Q: The target is a bacterial immunity protein 63 domain-containing protein: MIFNYNDIQEMIFSYASKIGLHNSEVFLNTSASDYGYPYIEIKNNFYHLVVSERGKEVYRYTTKNIDELLYEFFSMKISTMSIKYELEHRVENQDSRRIIFSRRIYLMSAMNPEWGEKMKREVSYILSKNPYNDIS

The starting nanobody, numbered sequentially, is: QVQLQESGGGLVQPGGSLRLSCAASGSTFIFLSMGWYRQTPGNQRELVATILSNGYTQYADSLKGRFTISRENAENTVYLQMNSLKPEDTAIYYCKYLGMSKGRKIDIYWGQGTQVTVSS

The two are predicted to dock like this:
Amino acid sequence: MIFNYNDIQEMIFSYASKIGLHNSEVFLNTSASDYGYPYIEIKNNFYHLVVSERGKEVYRYTTKNIDELLYEFFSMKISTMSIKYELEHRVENQDSRRIIFSRRIYLMSAMNPEWGEKMKREVSYILSKNPYNDIS
Amino acid sequence: QVQLQESGGGLVQPGGSLRLSCAASGSTFIFLSMGWYRQTPGNQRELVATILSNGYTQYADSLKGRFTISRENAENTVYLQMNSLKPEDTAIYYCKYLGMSKGRKIDIYWGQGTQVTVSS
């Protein structure tokens, strides 16, 4: 069973409220924008999360699982929130990813504890390959 | 890979103005932010201004009102307008680019730096 755009929008509103986002900040985009805002397509019984920049598709995530779609959507949505948080709470001579990753995990956990745990594992894997570098 | 090309630095008298630009080129998956940091010898890089993909801007408190960051989306370029320059603004100014790649990696890129010198 594939949820329609209205169902997805309501699910997004519900999760967004848990991290203090108003509905006006999370209206679902269904077509490309020049600024690379993600949009959702429903095609051939698949969900697609798509990012286009200046007319070129740069990212596409495809799934039949609504939980995976929503996790991917919020993974992008919380990125700007987490960067803003890091800028407001800067620690000099520190890899900015330390605060950014910590905030992303916090926000995911606040929406869904299982999403929080999933993001912790993703961050651990990322750091195993590209450890923090506080000199840069 | 993202390549950053900075320009607009130079020598200027106190009270003068400069406009720095940083053009991003190369492959990127998802743009997150671009901004400017500055560094004097023996000191740490400090934030000057950053603009995020959603248009949010952040400035160092001491520089607000004198410096303005803006982004030209069509050219993937950010500008730093620096007005009322003071000798204390003398530094190397570095462009910083944040992008997200597969696996939710955060990729950090720095420019080579452009010298700004404010001297009478």

A: All structures and binding outcomes here are predictions, with no experimental affinity measurements behind them.

Q: What does L52R/I108F do?

A: It is predicted to impair binding severely, leaving no reliable pose. In the parent, CDR2's L52 rests against the target's T80, I83 and K84, while CDR3's I108 only grazes the target. Arginine may fit poorly beside K84's positive charge, but the two mutations cannot be separated.

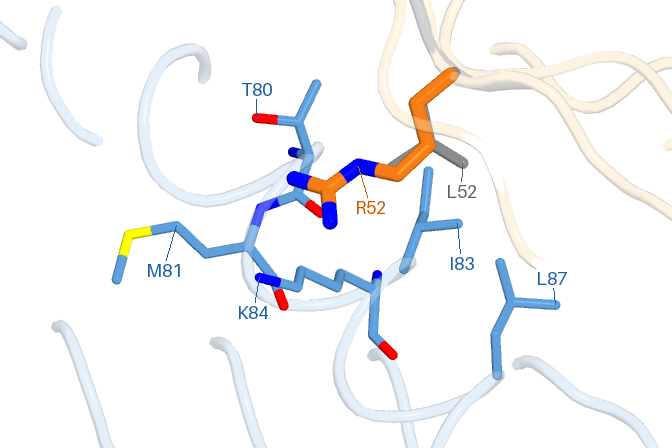
L52R on the parent's pose near target T80, I83 and K84, with the old side chain gray, the new orange and target residues blue. In every panel, a dashed line is a polar contact in that particular model; the description keeps to bonds found in a majority of the models.

Q: And L32I/I106L?

A: This mutant scores far below the parent and also lacks a trustworthy pose. CDR1's L32 originally contacts target I83, and CDR3's I106 contacts R97 and F101. Both swaps preserve hydrophobicity, so side-chain shape may matter.

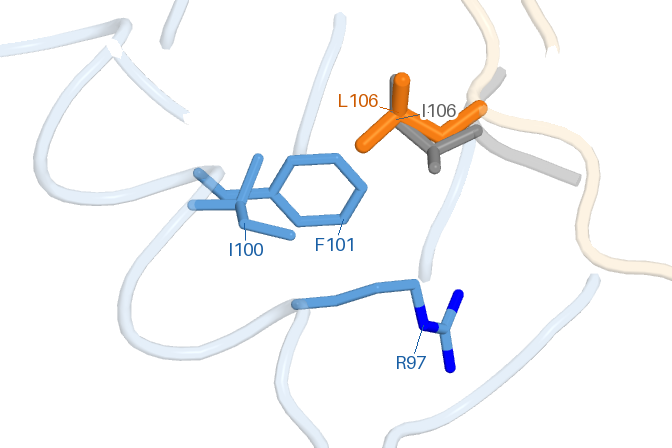
I106L beside target R97, I100 and F101.

Q: What about Q58Y/K105D?

A: It is predicted to be beneficial and becomes the parent. In CDR2, Y58 keeps glutamine's contact with target L87, adds a hydrogen bond to its backbone and reaches E88. In CDR3, D105 stays against target I126 while gaining a salt bridge with R97 and a hydrogen bond to N130. Aspartate plausibly suits that arginine better than lysine does, though either mutation could drive the gain.

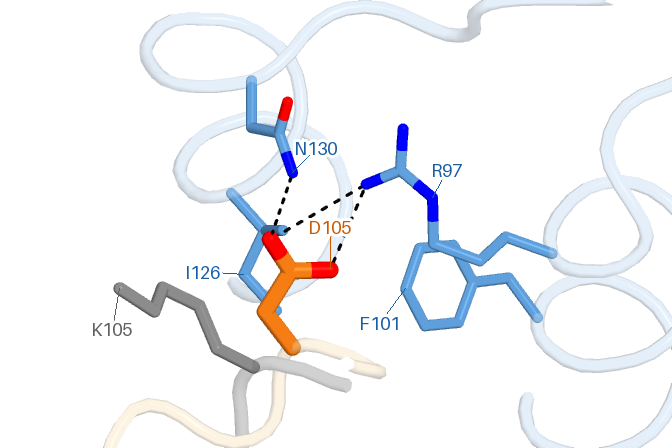
K105D among target R97, F101, I126 and N130.

Q: How does L32E/M100L fare?

A: It is expected to be a weaker binder. E32 keeps target I83 and hydrogen-bonds to T80, and CDR3's L100 settles against S79, which methionine only brushes. The binder's N54 loses T80, but the contacts do not clearly explain the drop.

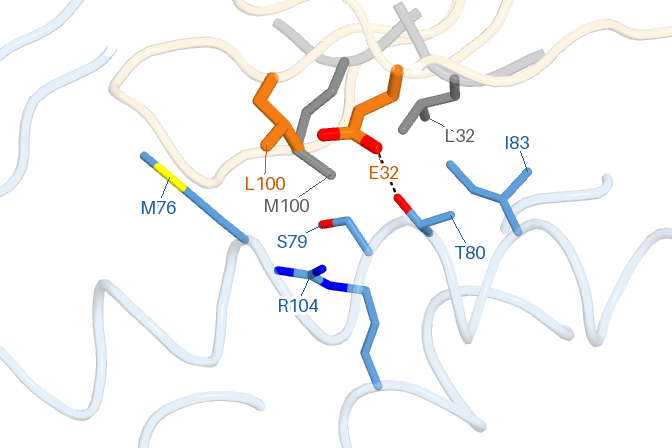
L32E and M100L near target M76, S79, T80 and I83.

Q: What happens with L52W/G103L?

A: It scores below the parent. W52 adds target L87 to leucine's contacts, and CDR3's L103 meets Y125 where glycine only skims I126. However, the binder's T50 loses L87, and its Y37 and L47 lose R90. The added bulk may disturb neighboring contacts.

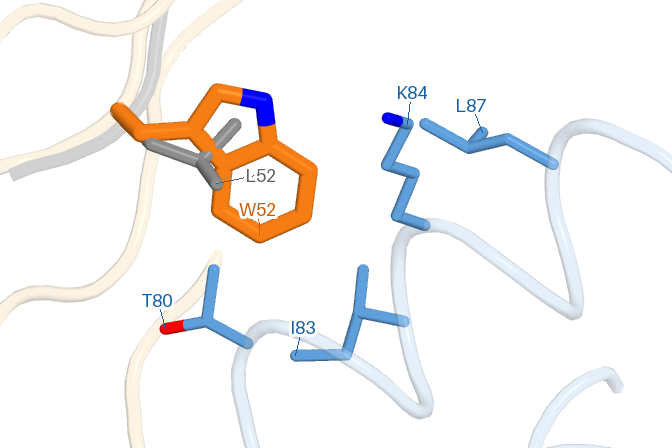
L52W near target T80, I83, K84 and L87, with the old binder laid onto the new pose.

Q: And Y56N/R104L?

A: The pair is predicted to be deleterious. CDR2's Y56 lies against target K84 and hydrogen-bonds to E88, and the shorter asparagine holds neither. In CDR3, leucine cannot make R104's salt bridge with target E72. Either loss could matter.

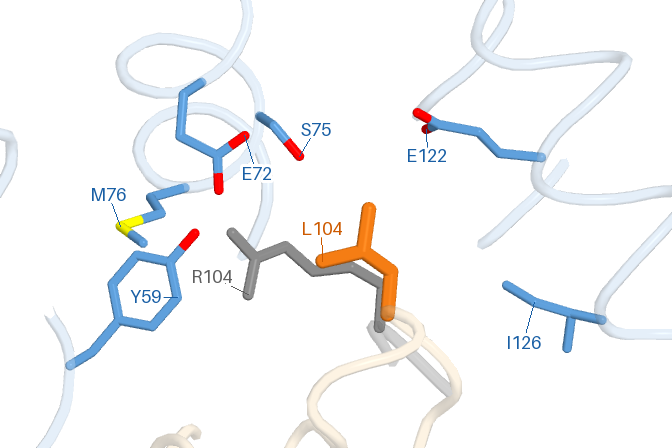
R104L near target E72, S75, E122 and I126.

Q: What about L32E/N54D/M100L?

A: It is predicted to impair binding. E32 and L100 repeat their earlier contacts, while CDR2's D54 trades packing on target T80 for a salt bridge with K84. The pose shifts and the binder's D105 loses its bridge to R97, which may offset the new one.

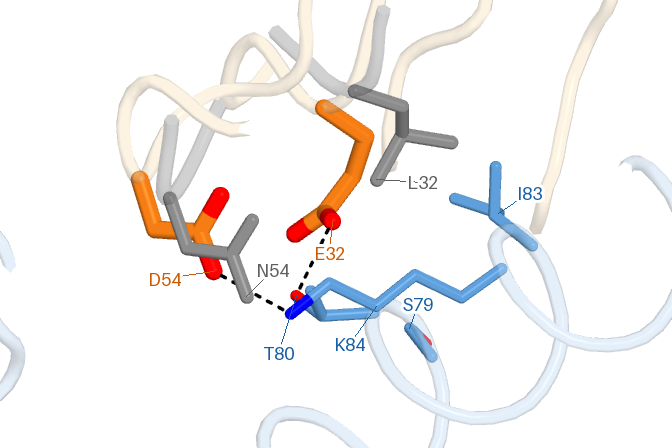
L32E and N54D near target S79, T80, I83 and K84.

Q: How does L32Y/R104K compare?

A: This mutant scores below the parent. Y32 keeps target I83 and hydrogen-bonds to S79, and K104 preserves the E72 salt bridge. Yet the binder's L52, N54 and Y56 each lose a contact, suggesting that CDR2 sits less snugly.

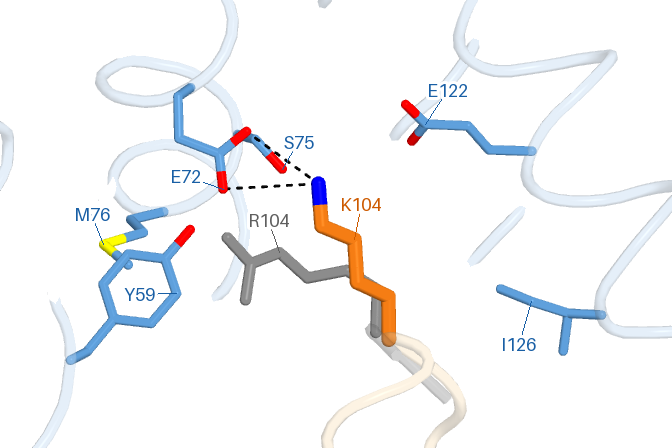
R104K near target E72, S75 and E122.

Q: What does F29Y/S53G/K96V do?

A: It is predicted to be neutral, so the parent stays. CDR1's Y29 rests on target Y59 as phenylalanine does, and CDR2's position 53 remains peripheral. V96 in CDR3 removes a positive charge near target R90, but any relief may be cancelled as the binder's Y58 loses E88 and its L98 loses I83.

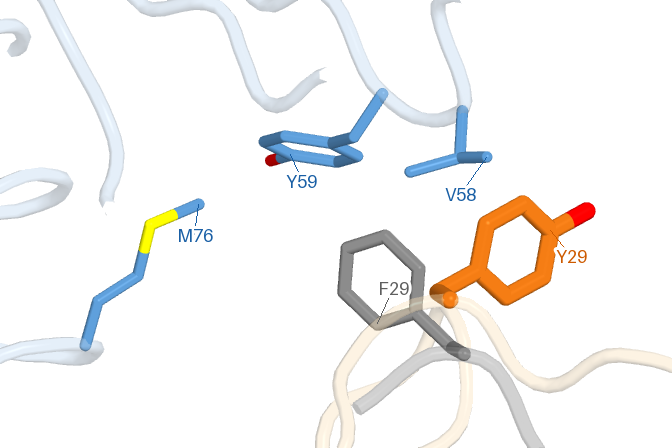
F29Y beside target V58, Y59 and M76.

Q: And L32E/S33G?

A: This is predicted to improve binding and is carried forward. E32 keeps target I83 and hydrogen-bonds to both S79 and T80, hydroxyls that leucine cannot bond with. G33 gives up serine's faint touch on I83. Since L32E appears in two lower-scoring mutants, context seems important: glycine may help glutamate settle, or M100L may have been the earlier burden.

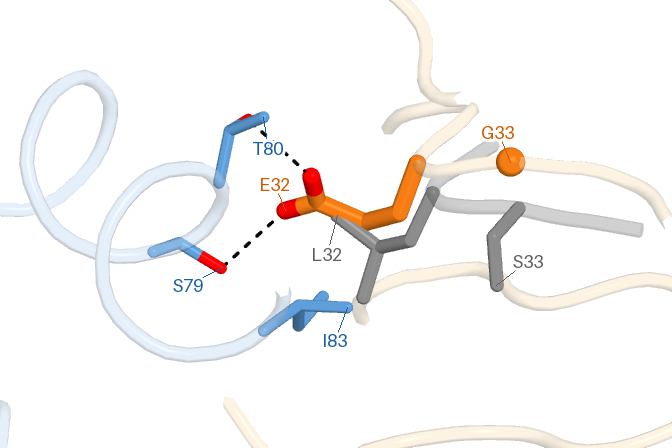
L32E and S33G near target S79, T80 and I83.

Q: What about Y58K/L98F?

A: It scores about level with the parent. K58 still contacts target L87 but loses the backbone hydrogen bond, and CDR3's F98 takes over leucine's contact with I83. That hydrogen bond appears dispensable here.

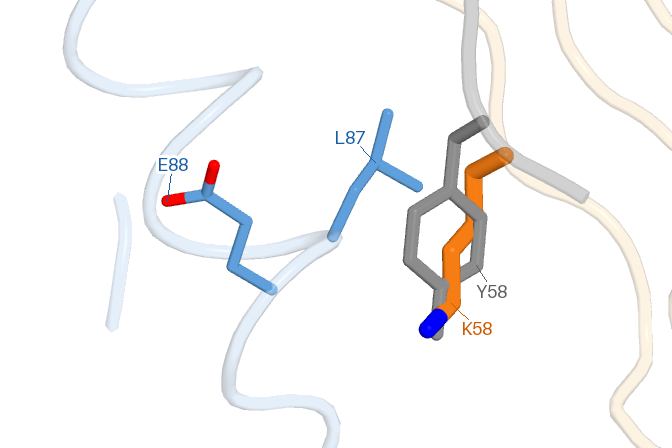
Y58K beside target L87 and E88.

Q: How does T50I/I106F fare?

A: Little change in binding is expected. CDR2's I50 contacts target L87 just as threonine does, and F106 extends from R97 to I83 and I100. The binder's Q44, Y56 and Y58 lose hydrogen bonds, perhaps balancing the extra packing.

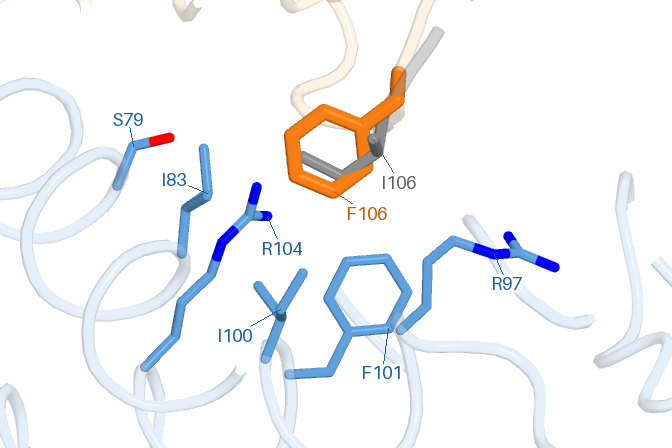
I106F among target I83, R97, I100 and F101.

Q: What happens with F29G/G99A/G103N?

A: It is expected to be a stronger binder and becomes the parent. G29 gives up phenylalanine's contacts with target Y59 and M76, while the binder's I30 picks up Y59 and its I106 gains I100. In CDR3, A99 makes no lasting contact and N103 only grazes target Y125 and I126. Direct contacts explain little, so loop shape may be responsible.

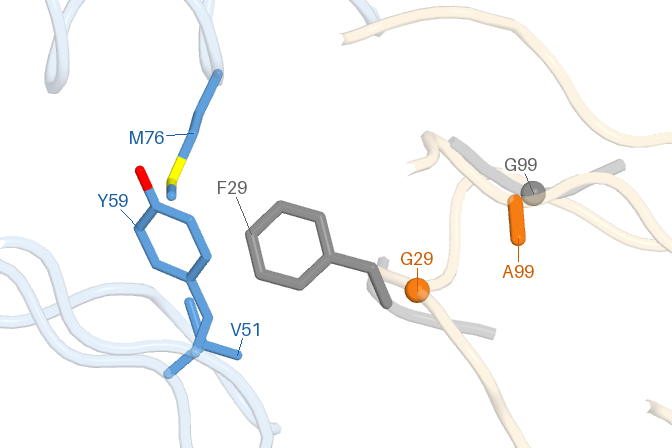
F29G and G99A, with target V51, Y59 and M76.

Q: And Y56D/M100N/I106Q?

A: The combination is predicted to be deleterious. D56 forms a salt bridge with target K84 but loses the E88 hydrogen bond. N100 leaves target M76, and Q106 keeps R97 but loses I100. Polar replacements seem to cost hydrophobic packing that the bridge cannot repay.

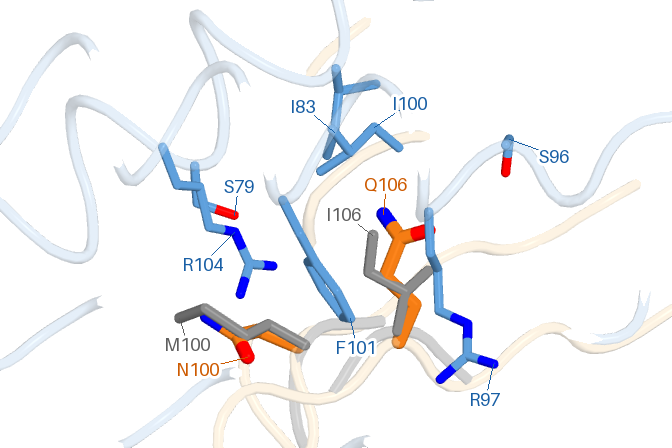
I106Q and M100N near target S79, I83, R97 and I100.

Q: What about E32V/Y56H/D105S?

A: It scores far below the parent. V32 keeps target I83 but cannot hydrogen-bond to S79 or T80, and H56 loses E88 and scarcely reaches K84. S105 retains I126 but loses R97 and N130. Shedding polar contacts in all three loops probably compounds the damage.

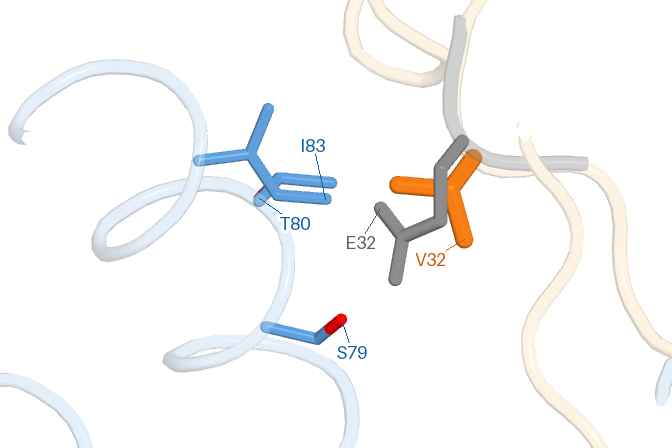
E32V beside target S79, T80 and I83.

Q: How does E32L/M100L/R104G compare?

A: It is predicted to be neutral. L32 keeps target I83 without the hydrogen bonds, and L100 adds S79 to M76. G104 loses the salt bridges to target E72 and E122 and the S75 contacts, retaining a backbone hydrogen bond to the target's own R104. The contacts do not explain this tolerance, but those side-chain bonds look less essential than their appearance suggests.

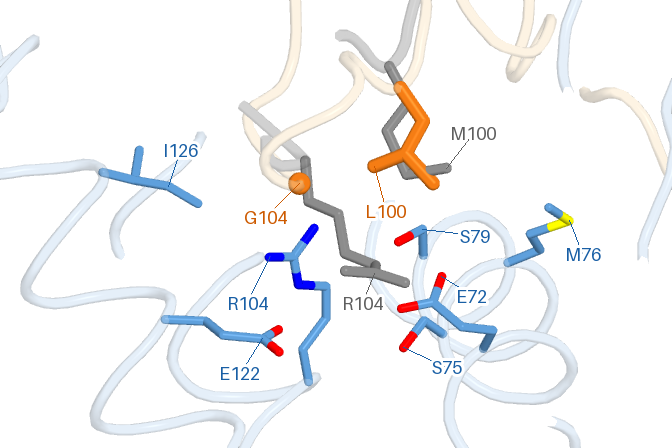
R104G and M100L near target E72, M76, S79 and E122.

Q: And Y56K/Y58H?

A: It scores about the same as the parent. K56 stays against target K84 and exchanges the E88 hydrogen bond for a salt bridge with E25. H58 preserves both of tyrosine's interactions with L87 and touches E88. Each seems a workable substitute.

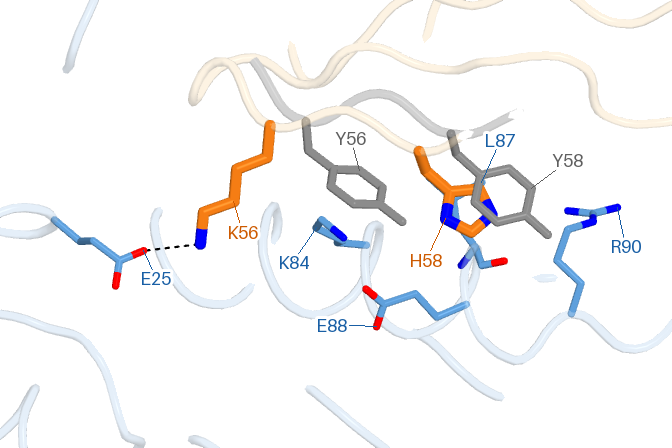
Y58H and Y56K near target E25, K84, L87 and E88.

Q: Which design is best overall?

A: The one carrying F29G/L32E/S33G/Q58Y/G99A/G103N/K105D, which scores far above the start and has a confidently predicted interface: QVQLQESGGGLVQPGGSLRLSCAASGSTGIFEGMGWYRQTPGNQRELVATILSNGYTYYADSLKGRFTISRENAENTVYLQMNSLKPEDTAIYYCKYLAMSKNRDIDIYWGQGTQVTVSS

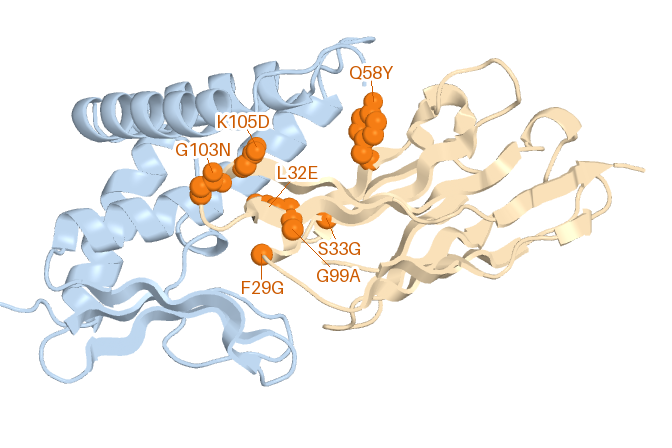
The final complex, with the target pale blue, the binder pale orange and side chains that differ from the start as orange spheres.

Q: What does this target want from a binder?

A: The predictions favor covering the target's helical face from M76 to E88. Binder I30 and M100 supply hydrophobic contact with M76, L52 spans T80, I83, K84 and L87, and position 58 rests on L87, with tyrosine, histidine or lysine tolerated. Position 56 seems to need a side chain long enough to pack along K84, such as tyrosine or lysine.

In CDR3, they favor aspartate at 105 facing target R97 and N130, and isoleucine or phenylalanine at 106 against R97 and I100. Binder E32, alongside G33, suits the target's S79 and T80 hydroxyls, although its hydrogen bonds and the salt bridges of binder R104 can be lost in one neutral mutant.

The predictions discourage arginine or tryptophan at binder position 52, short polar residues at 56, leucine or glutamine at 106, and salt bridges to target K84 gained at the expense of other contacts. These mutations all come in combinations, so each preference remains an inference.